# Shaping a nanobody against a DUF2293 protein

We begin with a nanobody of 123 residues that the model cannot place with any confidence on its target, a DUF2293 domain-containing protein from Hyphomicrobiales. Every structure and binding outcome here comes from computed complexes, with nothing measured.

Here is the target: MATERQKTIAKNLTLLIPRVPFLDAEAIRAAAGSRHMRDLSPASAVWLATLAHVRHQHTDYDELRDEGYEKDQARFFVVDAVNAVLDQWGATRHLVSEPDSDEEWDDEDEPEDGETSALPLKHRPRPDAD

And here is our starting nanobody: QVQLQESGGGLVQAGGSLRLSCAASGRTDDLSAIGWFRQAPGKEREFVTAISTYSGSTNYADSVKGRFTISRDNAKNTAYLQMNSLKPEDTAVYYCAGIELFRRSTKTLKVYWGQGTQVTVSS

Predicted structure:
């Protein structure tokens, strides 16, 4: 039985990334609903979980970290790749050209499964038929 | 290939300023960023700053934020590093770096290194 928080997370995910593929959506929803994100708004949890998921699964972020680049540096190098994936998913929010200009988040101290802010909006995701 | 030419290093007293230049030539269309790393004696080479050739966004190591500013002349494929409020711990060889990001490859960055320019900050 889904809690009210879990229902709100699902709605925020639909609004944020309406064209996200099904398996990516499942991973993001699970991460956004995790215990270590309970103090975040559902919208923030979804945004942070989306960023972490895209970085780890759809960019070379982990490879950059393995080469010795710090979190800020690796994030800098993959910003364009993250935004490209977000565009493909129809995202209503993107990383800005200066992502640290209005936001400070360092929740990558946890397992690399969820981390940063939110945006409401738009269209529901369509995990298309299997 | 990409070739990088640094200039502007030298000796300066603490609190002083220097401006480094890095001109990139050759196959520069593949560069995702231009930046600087530095290496002090006995230490590993460390990231200092970079500027995206695509968006113009910047990143700075914490140790230089607020004191160093990177900029780029789009017409000349040249990046500049303005270094202000220099401290003795800024003493290092500064290497210009041309940075190519490989999408979903076995190697994430290919870095084209300049020969380095010495910056010495005296007390």
């Amino acid at each position: 039985m889904a809690t009210e928080r879990q229902k709100t997370i699902a709605k925020n995910l639909t609004l944020l990334i309406p064209r996200v593929p099904f398996l990516d959506a499942e991973a993001i929803r699970a991460a956004a609903g995790s215990r270590h994100m309970r103090d975040l708004s559902p919208a923030s949890a979804v945004w942070l979980a989306t960023l972490a998921h895209v970085r780890h699964q759809h960019t070379d972020y982990d490879e950059l970290r393995d080469e010795g680049y710090e979190k800020d540096q690796a994030r800098f190098f993959v910003v364009d790749a993250v935004n490209a994936v977000l565009d493909q998913w129809g995202a209503t929010r993107h990383l800005v050209s200066e992502p640290d200009s209005d936001e400070e988040w360092d929740d990558e101290d946890e397992p690399e499964d969820g981390e940063t802010s939110a945006l409401p909006l738009k269209h529901r995701p369509r995990p298309d038929a299997d | 290939q990409v070739q990088l030419q640094e200039s502007g290093g030298g000796l300066v007293q603490a609190g002083g300023s220097l401006r480094l230049s890095c001109a990139a030539s050759g196959r520069t269309d593949d560069l995702s960023a231009i930046g600087w790393f530095r290496q002090a004696p006995g230490k590993e080479r460390e990231f200092v700053t970079a500027i995206s050739t695509y968006s113009g966004s910047t990143n700075y190591a914490d140790s230089v934020k607020g004191r160093f500013t990177i900029s780029r002349d789009n017409a000349k494929n040249t990046a500049y590093l303005q270094m202000n409020s220099l401290k003795p711990e800024d003493t290092a060889v500064y290497y210009c770096a041309g940075i190519e990001l490989f999408r979903r490859s076995t190697k994430t960055l290919k870095v084209y290194w300049g020969q380095g320019t010495q910056v010495t900050v005296s007390s």

Numbering runs sequentially along each chain, without an antibody scheme. We compare each design with the best so far, the parent sequence.

## 1. Positions 99 and 102

We change I to F at position 99 and F to G at position 102, both in CDR3. Predicted binding is greatly improved, and this becomes the parent sequence. A definite pose appears, with F99 against the target's Y69 and F77, and the G102 backbone hydrogen-bonded to target D60. Both aromatic packing and glycine's flexibility may help, but this design cannot separate them.

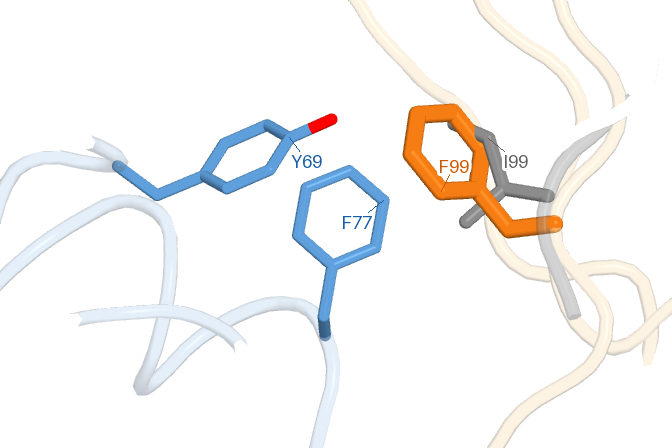
I to F at position 99, with the old binder laid onto the new pose: old side chain gray, new one orange, target Y69 and F77 blue. Only one of the repeated predictions is pictured each time, with dashes for its possible hydrogen bonds; the text counts only contacts that most of the models share.

## 2. Position 104

Next comes R to G at position 104, in CDR3. It scores above the parent sequence, and we keep it. The arginine has no stable partner, whereas the glycine bonds backbone to backbone with target H58, perhaps because the loop bends more freely. Binder R103 also reaches target A81.

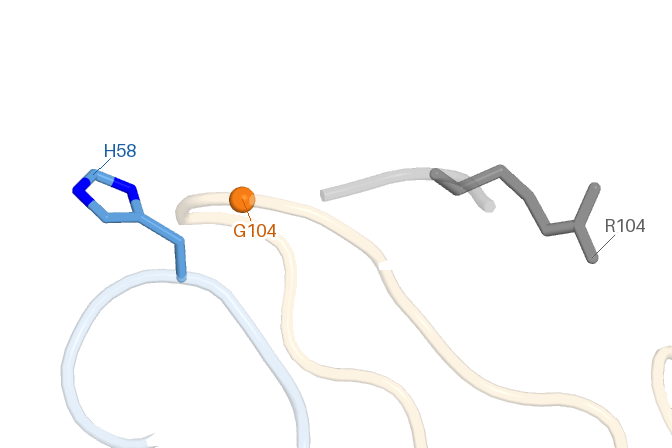
R to G at position 104 near target H58, with the old binder laid onto the new pose.

## 3. Positions 101 and 102

Now take L to P at position 101 with G to F at position 102. Predicted binding is sharply reduced, so neither stays. Position 101 loses target F77, position 102 loses its bond to target D60, and the pose shifts. Either substitution could be distorting CDR3.

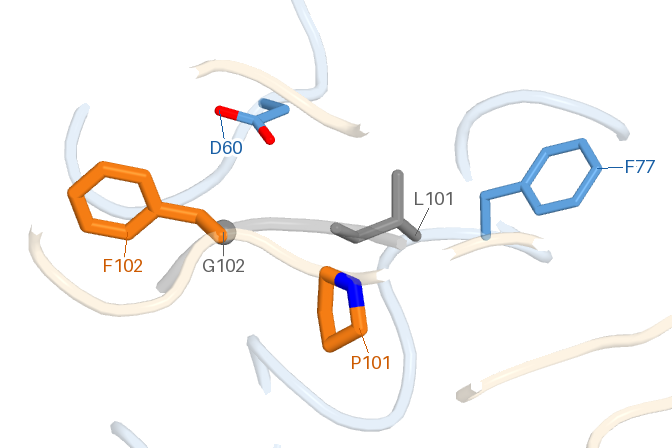
L to P at position 101 and G to F at position 102, with target D60 and F77.

## 4. Position 50

What about A to N at position 50, in CDR2? This design is far less likely to bind, by the model, and is dropped. Alanine nestles against the target's F76 and F77; with asparagine, no reliable pose remains. A larger, polar group probably fits poorly against those rings.

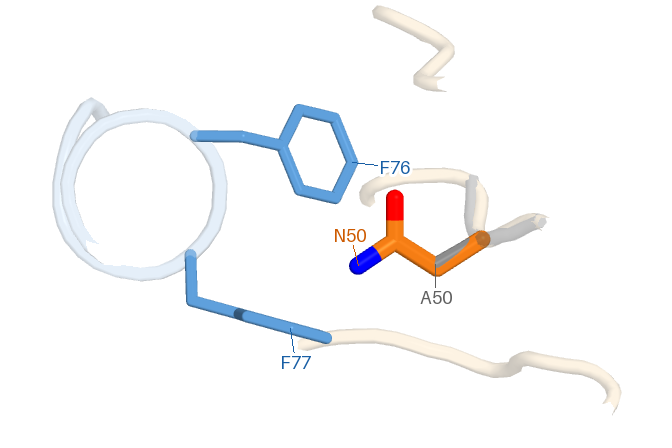
A to N at position 50 beside target F76 and F77, with the variant laid onto the earlier pose.

## 5. Positions 103 and 109

Back in CDR3, we try R to Y at position 103 and L to F at position 109. Predicted binding is essentially unchanged, and the parent sequence stands. Y103 extends from target A81 to A84 and V85, while F109 adds target E67 to D60, E63 and L64. Notice that touching more surface need not help.

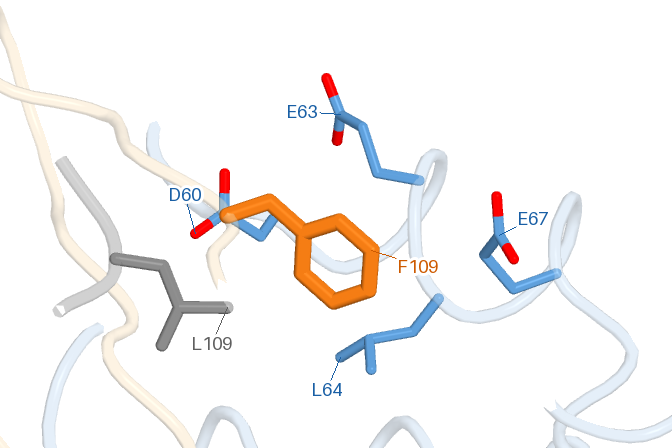
L to F at position 109, with target D60, E63, L64 and E67.

## 6. Position 102

Here is G to F at position 102 alone. It underperforms in silico, so glycine stays. The backbone bond to target D60 gives way to a glancing contact, the pose moves, and binder F99 leaves target Y69. This turn apparently needs glycine's small size or backbone freedom.

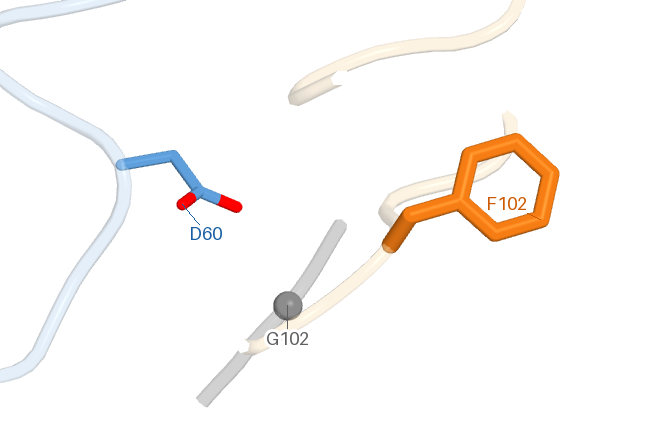
G to F at position 102 beside target D60.

## 7. Positions 32 and 103

We pair S to N at position 32, in CDR1, with R to T at position 103. The design scores about level with the parent sequence and is not adopted. Position 32 still only brushes target D80, and threonine meets target A81 as arginine does, so arginine's charge seems dispensable.

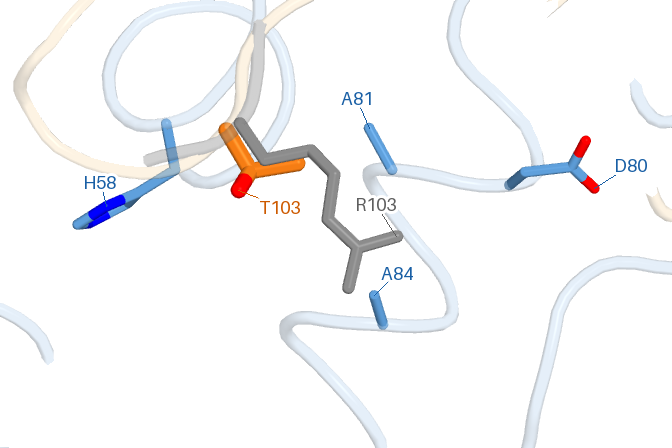
R to T at position 103, with target H58, D80, A81 and A84.

## 8. Positions 32 and 54

S to N at position 32 returns, now with Y to S at position 54 in CDR2. Predicted binding hardly moves, and we keep neither. Position 32 remains peripheral, while position 54 trades packing against target D80 for a hydrogen bond to it. Elsewhere, binder S57 gains target S97 and binder R103 loses target A81; these exchanges may cancel.

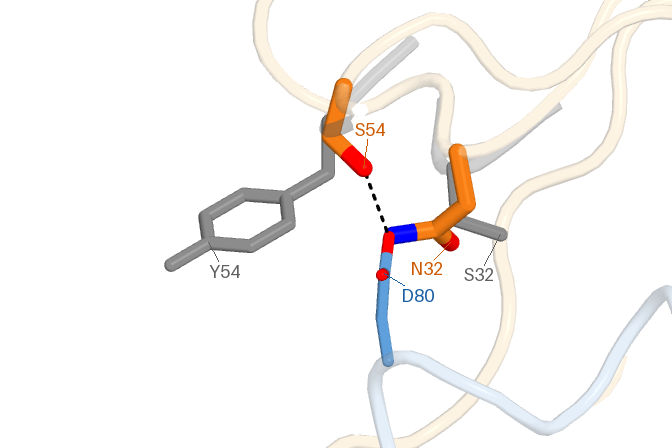
Y to S at position 54 and S to N at position 32, with target D80.

## 9. Position 102

Now consider G to V at position 102. It scores far below the parent sequence and is discarded. The bond to target D60 disappears, and in the shifted pose the binder's framework residues F37 and F47 lose target Y69 and F77, respectively. Valine branches close to the backbone and probably resists the shape glycine allows.

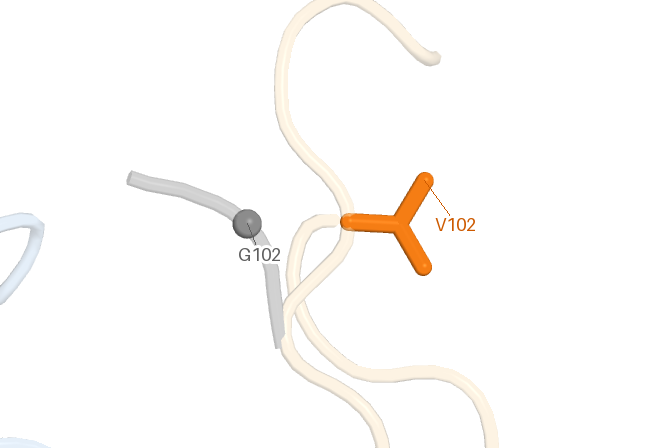
G to V at position 102, with the old binder laid onto the new pose.

## 10. Positions 99 and 109

We combine F to L at position 99 with L to N at position 109. Predicted binding is greatly reduced, so both are left behind. In the parent sequence, F99 meets target Y69 and F77, and L109 lies against target D60, E63 and L64. Now the model finds no convincing placement. Lost nonpolar packing is plausible, though we cannot say which substitution is responsible.

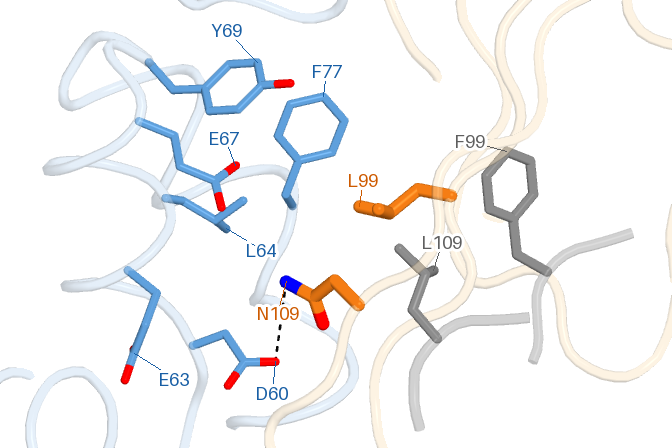
L to N at position 109 and F to L at position 99, with target D60, E63, L64, E67, Y69 and F77.

## 11. Position 52

In CDR2, we change S to N at position 52. This outperforms the parent sequence in silico and replaces it. Serine hydrogen-bonds to target D80; the longer asparagine instead rests against target F76 and bonds to its backbone. Binder S55 takes up D80 through both backbone and side chain, although binder R103 loses target A81. The reorganized polar network probably explains the gain.

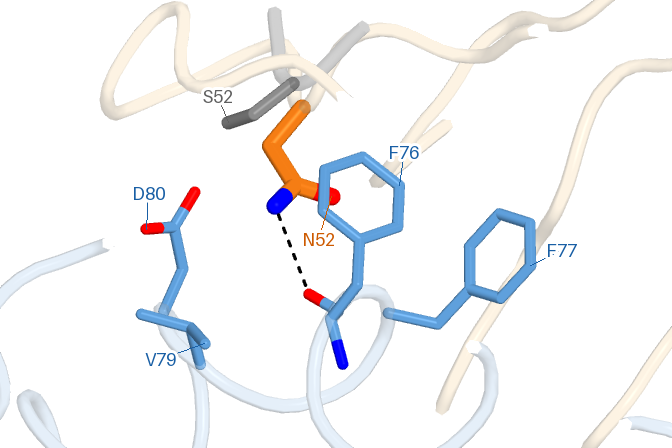
S to N at position 52, with target F76, F77, V79 and D80.

## 12. Positions 33 and 54

Next are A to I at position 33, in CDR1, and Y to R at position 54. Predicted binding is about the same, and neither carries forward. I33 touches target F76 as well as F77, and R54 replaces packing against target D80 with a salt bridge. But the pose shifts and binder N52 moves from target F76 to D80, possibly offsetting those additions.

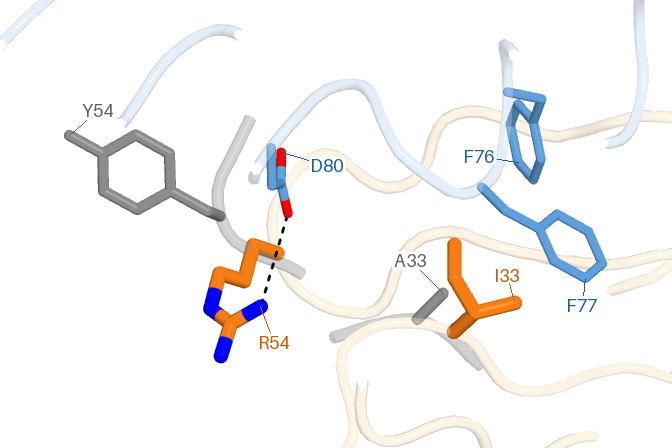
A to I at position 33 and Y to R at position 54, with target F76, F77 and D80.

## 13. Position 109

Suppose we change L to P at position 109. The design is about as likely to bind, by the model, and leucine stays. Proline keeps target E63 but gives up L64, suggesting that this helix contact is not essential.

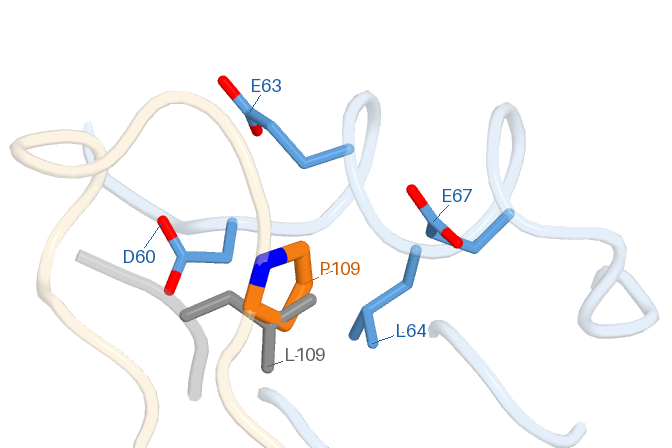
L to P at position 109, with target D60, E63, L64 and E67.

## 14. Position 53

With T to A at position 53, in CDR2, predicted binding is effectively unchanged, and we retain threonine. Either residue only grazes target D80. A new bond from the binder's Y54 backbone to that aspartate brings no evident benefit.

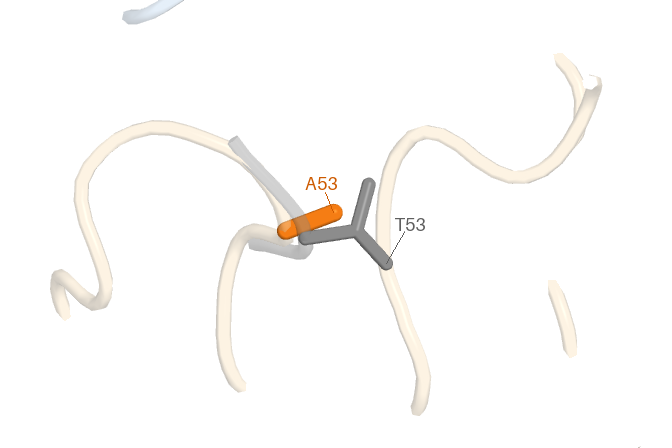
T to A at position 53.

## 15. Positions 54 and 108

We try Y to E at position 54 with T to I at position 108, in CDR3. The pair heavily underperforms in silico and is set aside. Glutamate puts negative charge beside target D80, the pose shifts, and binder S55 loses its bonds there. Position 108 makes only marginal contact either way. Repulsion is the likelier cause, though it is not tested alone.

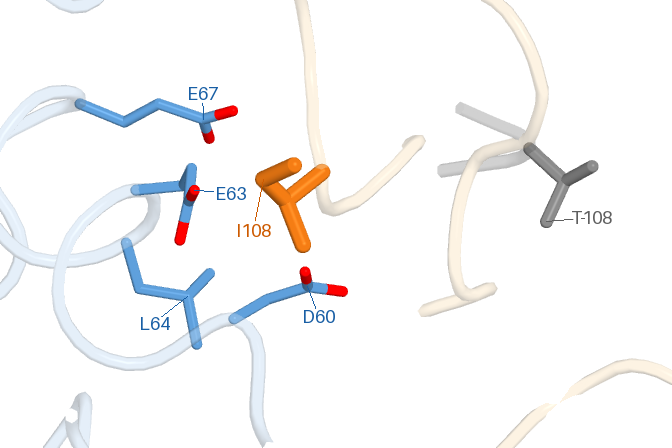
T to I at position 108 near target D60, E63, L64 and E67, with the old binder laid onto the new pose.

## 16. Position 104

Now we change G to S at position 104. It scores roughly alongside the parent sequence, which we keep. By this stage glycine only skims target Q57 through D60, and serine makes no lasting contact. The pose shifts, with binder K107 bonding to the backbone of target H56. A small residue may be enough here.

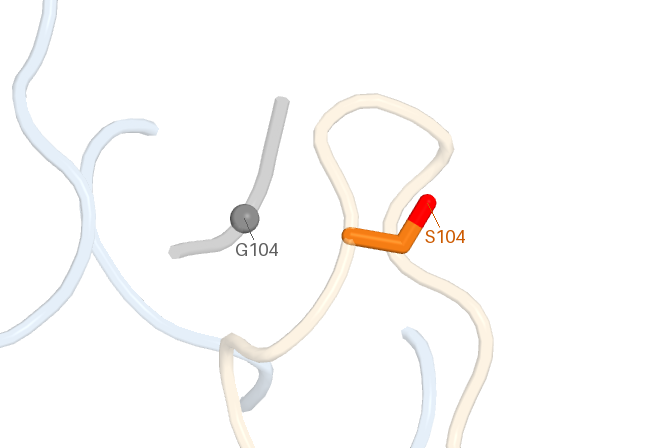
G to S at position 104, with the old binder laid onto the new pose.

## 17. Positions 55 and 102

Take S to T at position 55 with G to P at position 102. Predicted binding is much reduced, and neither is kept. Position 55 loses its bonds to target D80, position 102 loses target D60, and the pose moves. Proline's rigid backbone fits our reading of position 102, but threonine may contribute too.

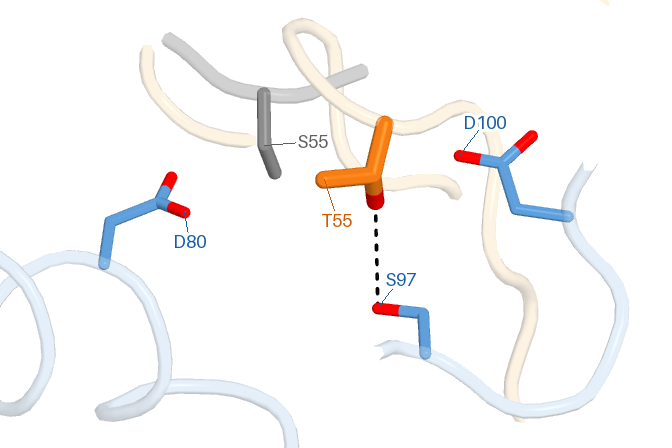
S to T at position 55, with target D80, S97 and D100.

## What this target wants

The best overall is design 11, carrying S to N at position 52, I to F at position 99, F to G at position 102 and R to G at position 104. It scores far above the start, with a moderately confident predicted interface.

Here is its sequence: QVQLQESGGGLVQAGGSLRLSCAASGRTDDLSAIGWFRQAPGKEREFVTAINTYSGSTNYADSVKGRFTISRDNAKNTAYLQMNSLKPEDTAVYYCAGFELGRGSTKTLKVYWGQGTQVTVSS

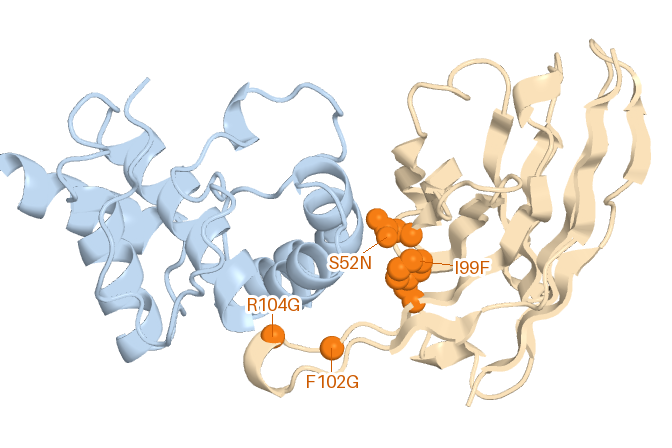
The whole final complex, target pale blue and binder pale orange, with side chains that differ from the start as orange spheres.

The predictions favor covering the target's aromatic Y69, F76 and F77 with largely nonpolar binder residues: F37, F47, F99 and L101, along with a small alanine at 50. Around that patch, they favor glycine at binder position 102 for a backbone bond to target D60, asparagine at 52 for the backbone of target F76, serine at 55 for target D80, and a small residue at 104.

Binder positions 32, 33, 53 and 103 appear tolerant of the substitutions tried, and 109 accepts other nonpolar residues. The model argues against bulky, branched or rigid residues at 102, against asparagine at 50 and, less certainly, against negative charge at 54 or losing the ring at 99 while making 109 polar.